# Variants of a nanobody designed against a Cro/Cl family transcriptional regulator

Target, a Cro/Cl family transcriptional regulator: MGLLEYIRPMTSEQLEAFAFGCGTTPGQIKQVAYGRRASAELAIRIDIASGAAVTCEDIRPDVDWGYLRNSNDSNKAA

Starting nanobody (the binder), numbered sequentially along its chain: QVQLVESGGGVVQPGRSLRLSCAASGFTLRYTVLGWYRQAPGKQRELVASITIVLDFTNYADSVKGRFTISRDNSKNTMYLQMNSLKPEDTAVYYCAKFDFTRGPAVLSYWGQGTQVTVSS

All structures and binding effects described here come from computation, not from experiment.

Step 1. The starting binder receives Y31V and V33E in CDR1 and N59L in CDR2. Y31 rests on target G51, V33 grazes target A17 and G21, and N59 lies against target F20. Computed binding goes down sharply, and the edits are dropped. No reliable complex is modelled. A charged glutamate beside small, nonpolar target residues is a plausible cause, though no edit is isolated.

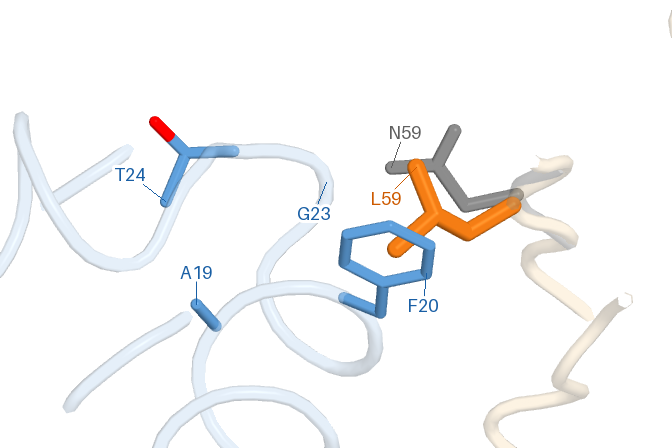
N59L near target F20 and G23, with the variant laid onto the earlier pose, the old side chain gray, the new one orange and target residues blue. The close-ups each come from a single predicted structure, whose polar contacts are dashed; some don't hold up in repeat predictions, and the text doesn't count them.

Step 2. V33A is paired with F101P in CDR3. V33 only brushes the target, whereas F101 packs against target M10, A17 and F18. The variant is expected to be a much weaker binder than the start. Its placement is uncertain, but proline removes an aromatic ring from a hydrophobic patch and may also distort the loop.

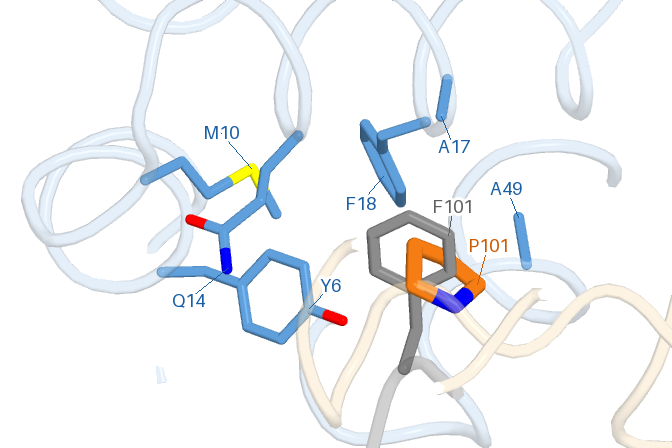
F101P with target M10, A17 and F18.

Step 3. S50Y replaces a CDR2 serine that sits against target F20. This edit is predicted to diminish binding. The model settles on no clear pose, perhaps because tyrosine is too bulky for the space beside the target's ring.

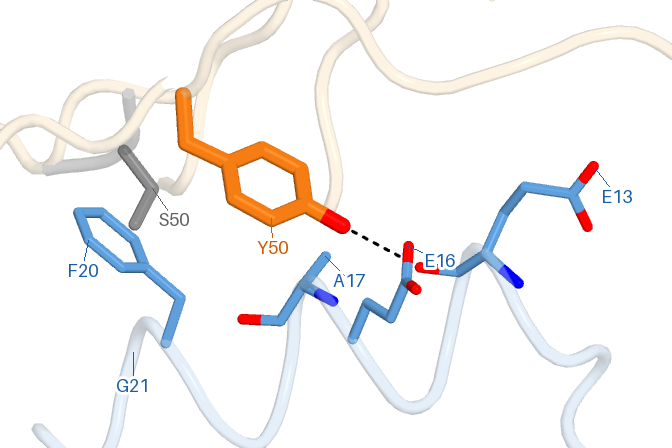
Binder S50Y with target A17, F20 and G21.

Step 4. Y31S and F101L alter, respectively, the residue touching target G51 and the one covering target M10, A17 and F18. Together they are expected to reduce affinity. New contacts cannot be assigned with confidence. Leucine may fill the hydrophobic patch less well than phenylalanine, although Y31S could contribute.

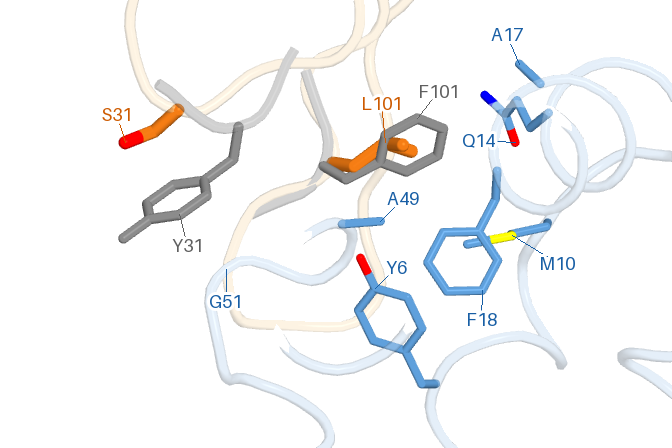
F101L and Y31S with target M10, A17, F18 and G51.

Step 5. N59L is combined with R103I in CDR3. N59 contacts target F20, and R103 skims target M1 and the stretch from S50 to A53. Computed binding stays about level, so the start remains the best design so far. L59 still meets target F20, and I103 rests on target A53. Binder T52 and F57 gain contact with F20 as L47 loses it, and binder Y31 reaches target I48. The apparent tolerance of N59L points toward the CDR1 edits as the problem in step 1.

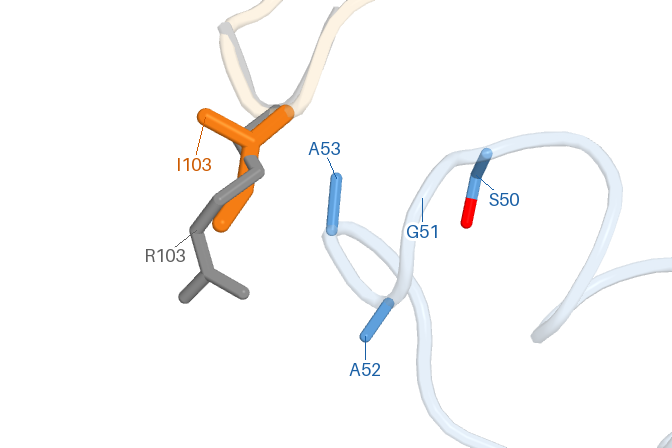
R103I with target S50, G51, A52 and A53.

Step 6. T52R in CDR2 accompanies F99I and V107D in CDR3. T52 touches target G21, F99 lies on target Q14 and A17, and V107 meets target M10 and Q14. The combination is predicted to diminish binding greatly. No dependable pose emerges. Placing charges at two packing positions while removing a ring probably suits this surface poorly, but the effects cannot be separated.

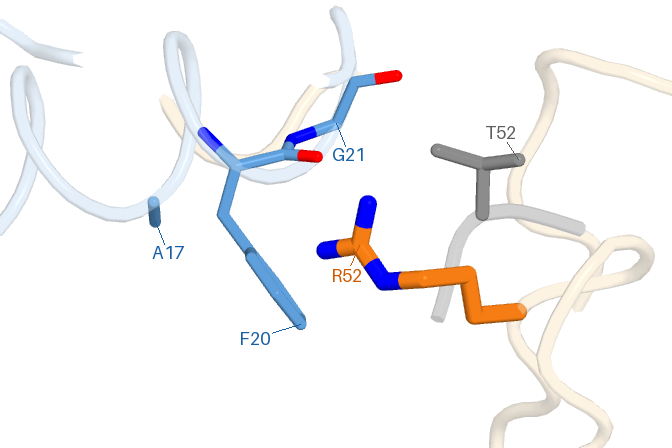
T52R with target A17, F20 and G21.

Step 7. T102S removes a methyl group from a CDR3 residue that has a backbone hydrogen bond to target Y6. Predicted affinity is essentially unchanged, and the edit is not kept. S102 only grazes target Y6 and S50, which suggests that neither the methyl nor this bond is decisive here.

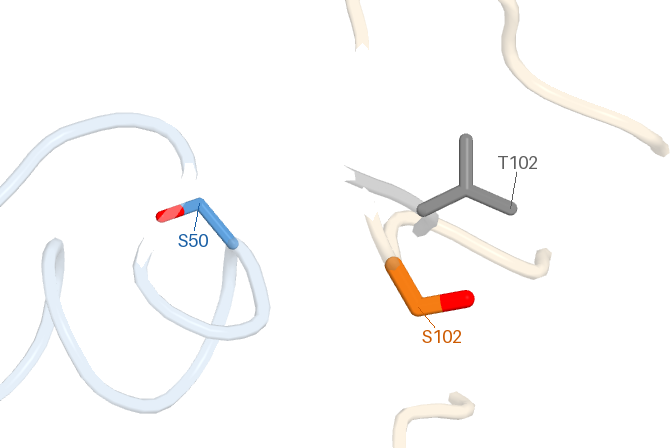
T102S beside target S50.

Step 8. L55Y enlarges a CDR2 residue lying on target I48, and V107I enlarges one lying on target M10 and Q14. The variant is expected to bind about as well as the start, which is retained. Both new residues keep the same partners, while binder F57 gains target F20 and binder R103 gains target G51. Both sites seem to have room for a somewhat larger, uncharged side chain.

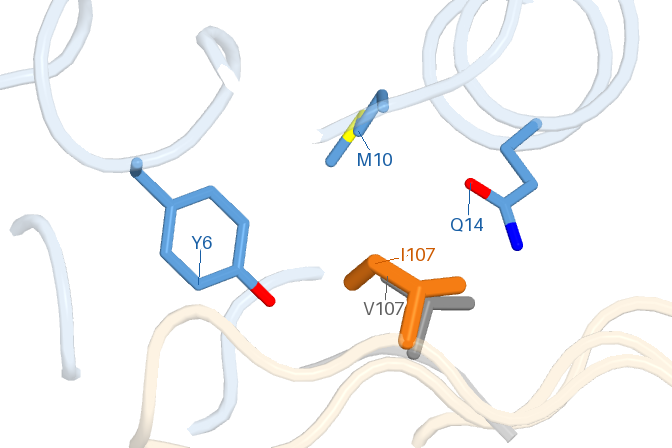
V107I with target Y6, M10 and Q14.

Step 9. S50F puts phenylalanine in place of the binder serine next to target F20. Computed binding goes down. As with tyrosine, the bound arrangement is uncertain. Because the two rings fare alike, bulk is a likelier cause than the tyrosine hydroxyl.

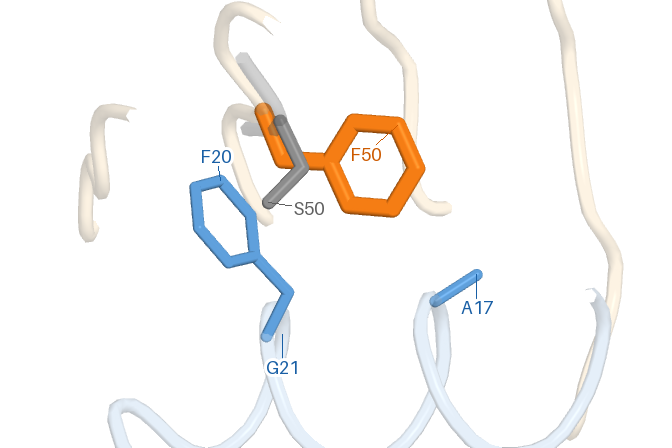
Binder S50F with target A17, F20 and G21.

Step 10. Y31L changes the residue on target G51, and F101Y adds a hydroxyl to the ring on target M10, A17 and F18. The expected result is a weaker binder. There is no trustworthy pose to inspect. The hydroxyl may be costly to bury in a nonpolar patch, but an effect of Y31L cannot be excluded.

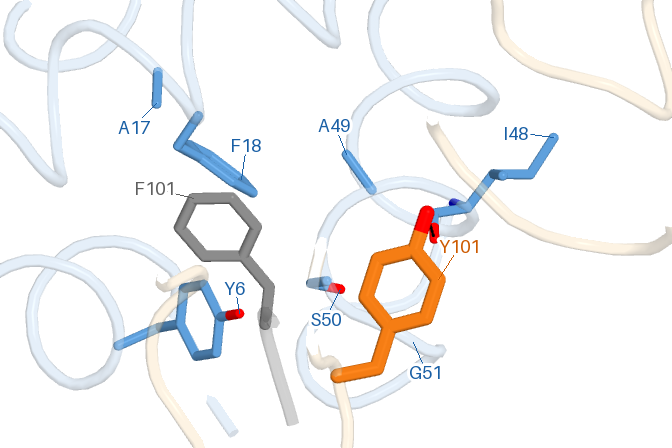
F101Y with target Y6, A17, F18 and A49.

Step 11. N59Q lengthens the amide side chain that lies against target F20 by one methylene. The edit is expected to enhance affinity, and this variant becomes the best design so far. Q59 stays on F20, which binder V33 and T52 now also contact, while binder L47 leaves it. T52 gives up target G21, and binder Y31 shifts from target G51 to I48. The longer side chain may let the binder settle more favorably around F20.

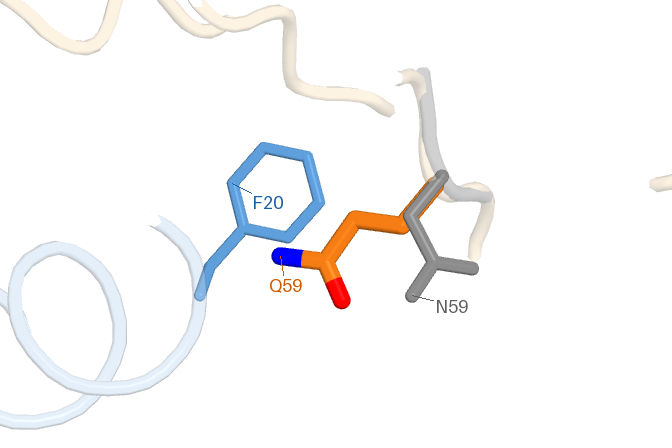
N59Q beside target F20, with the old binder laid onto the new pose.

Step 12. T52S and F57I in CDR2 and G104E in CDR3 are added to the N59Q design. T52 packs against target F20, F57 only brushes it, and G104 grazes target M1 and Y6. Computed binding goes up markedly, and all three edits are carried forward. S52 and I57 both rest on F20. E104 has no steady partner, but nearby binder A106 now packs against target Y6 and forms a backbone hydrogen bond to it. Binder V33, Y37 and R103 lose contacts with target F20, E13 and G51, respectively. A closer fit around F20, a repositioned CDR3, or both could account for the gain.

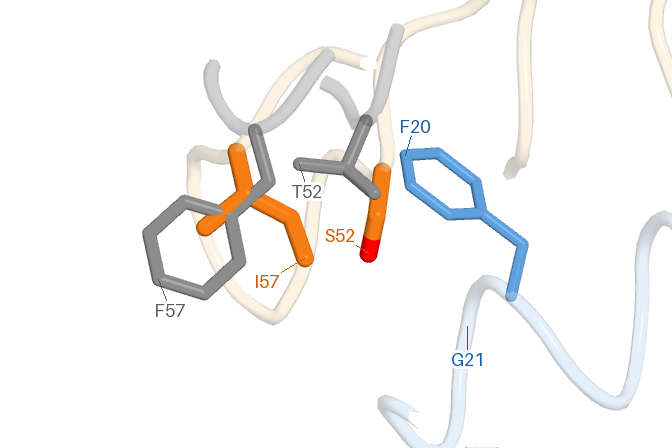
T52S and F57I with target F20 and G21.

Step 13. V107Q substitutes a longer, polar side chain for the valine resting on target Q14. This single edit is expected to reduce affinity severely and is discarded. Q107 makes no lasting target contact. Binder T102 loses its hydrogen bond to target Y6, and binder R103 loses target A52 and A53. New contacts from binder F101 to target Y6 and Q14, and from binder V33 to target F20, do not compensate. A compact hydrophobic residue at 107 probably helps hold CDR3 in place.

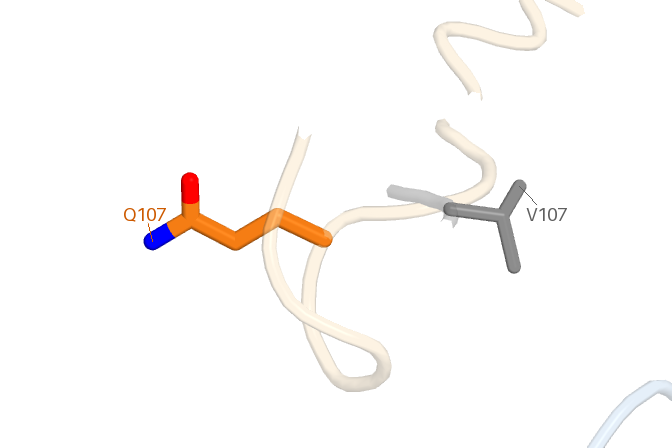
V107Q, with the old binder laid onto the new pose.

Step 14. R103K exchanges an arginine that hydrogen-bonds to the backbone of target A52 and leans on target A53. Computed binding hardly moves, and arginine stays. K103 keeps the A53 contact without the hydrogen bond, so that bond appears to contribute little.

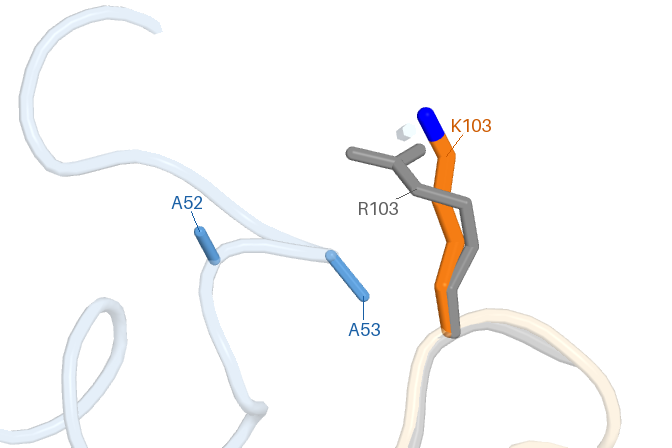
R103K with target A52 and A53.

Step 15. Y31T is made together with D100E in CDR3. Y31 at this point touches target I48 and G51, while D100 has no steady target contact. The pair is predicted to boost binding and joins the best design so far. T31 sits on target A49, and E100 still lacks a stable target partner. Threonine may fit this helix more neatly, but an indirect effect of E100 on the loop is also possible.

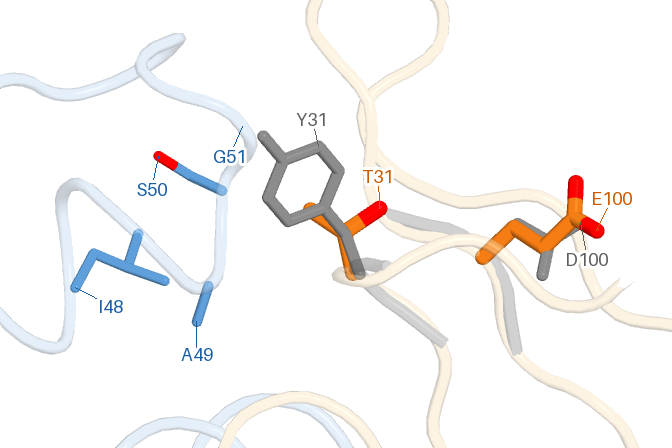
Y31T and D100E with target I48, A49, S50 and G51.

Step 16. Q59L, F101S and V107N are introduced together. Q59 now hydrogen-bonds to target E16 as well as touching F20, F101 covers target M10, A17 and F18, and V107 meets target Q14. A far weaker binder is expected, and the edits are rejected. The complex cannot be modelled reliably. Making two hydrophobic CDR3 residues polar is the likely cause, in line with step 13, and losing the Q59 amide may add to it.

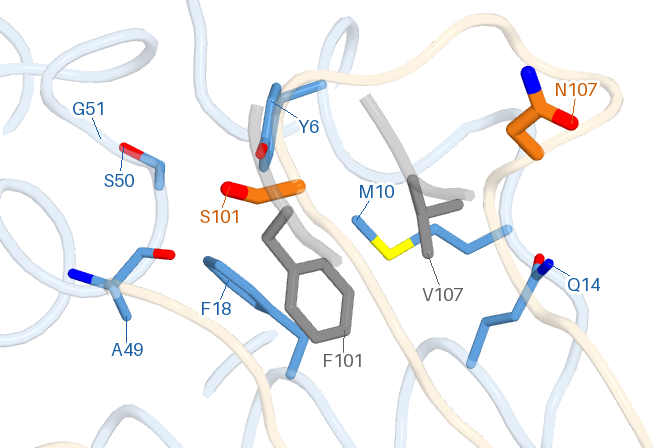
F101S and V107N near target M10, Q14 and F18, with the variant laid onto the earlier pose.

Step 17. T58I alters a CDR2 residue that skims target F20, and T102L alters the one with a backbone hydrogen bond to target Y6. No appreciable change in affinity is predicted, and neither edit is kept. I58 remains at the margin of F20, and L102 preserves the bond, presumably because it does not require a particular side chain.

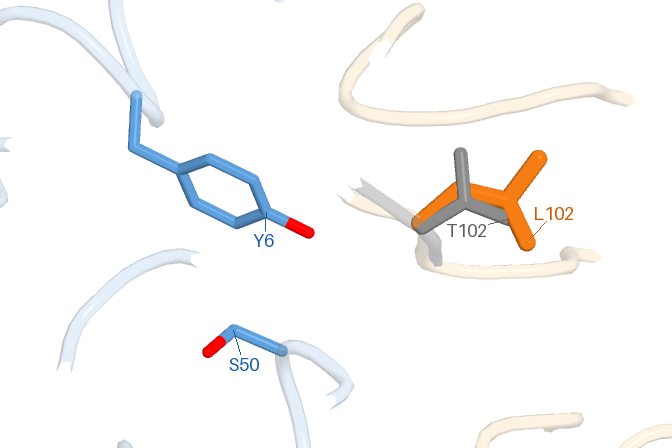
T102L with target Y6 and S50.

Step 18. T102A shortens the same threonine bonded to target Y6. Computed binding is comparable to that of the best design so far, which stands. A102 keeps the backbone bond. Binder V33 and V107 gain target F20 and M10, respectively, and binder V54 loses target I48. With serine, leucine and alanine all tolerated, the side chain at 102 seems to matter little.

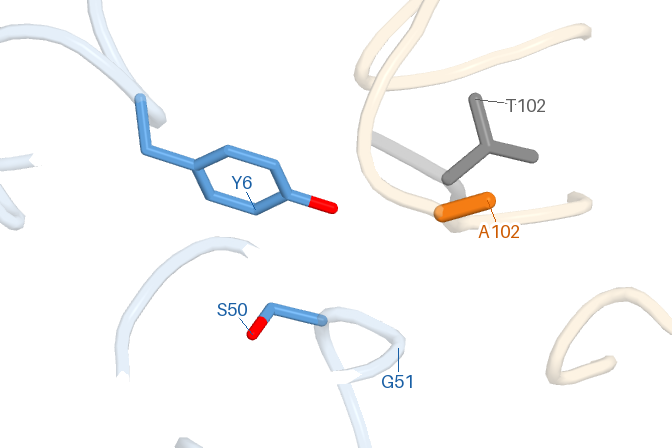
T102A with target Y6, S50 and G51.

The best design overall comes from step 15 and carries Y31T, T52S, F57I, N59Q, D100E and G104E. It is expected to be a much stronger binder than the start, and its interface is modelled with confidence.

Final sequence: QVQLVESGGGVVQPGRSLRLSCAASGFTLRTTVLGWYRQAPGKQRELVASISIVLDITQYADSVKGRFTISRDNSKNTMYLQMNSLKPEDTAVYYCAKFEFTREPAVLSYWGQGTQVTVSS

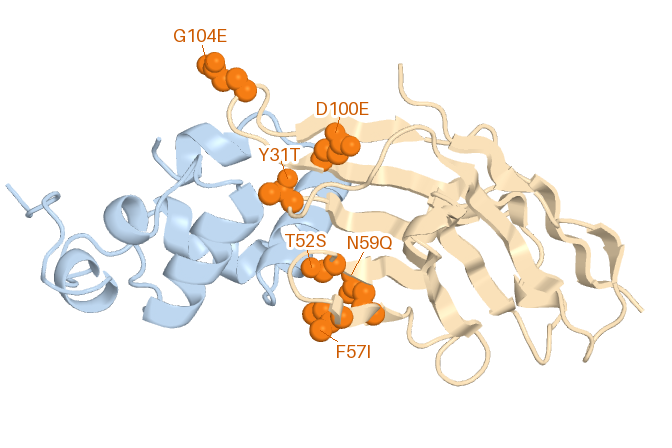
The whole final complex, with the target pale blue, the binder pale orange and side chains that differ from the start as orange spheres.

The predictions favor a binder that fits closely along the target helix bearing Q14, A17, F18 and F20. In CDR3, this means phenylalanine at 101 on target M10, A17 and F18, with F99 alongside, and valine or isoleucine at 107 against target Q14. The evidence for 99 and 101 comes only from combined edits. Around target F20, the favored CDR2 has serines at 50 and 52, isoleucine at 57, and glutamine at 59, which also reaches target E16. Binder T31 on target A49 belongs to a favorable pair of edits. Backbone hydrogen bonds tie binder 102 and 106 to target Y6. Binder R45 and W111 on target E13, and S109 on target Q14, also contribute contacts but are untested.

Binder positions 55, 58, 102 and 103 tolerate the substitutions tried. The predictions disfavor aromatic bulk at binder 50, polar or charged residues at 107, and every combination that replaces F101 or puts a charge at 33 or 52.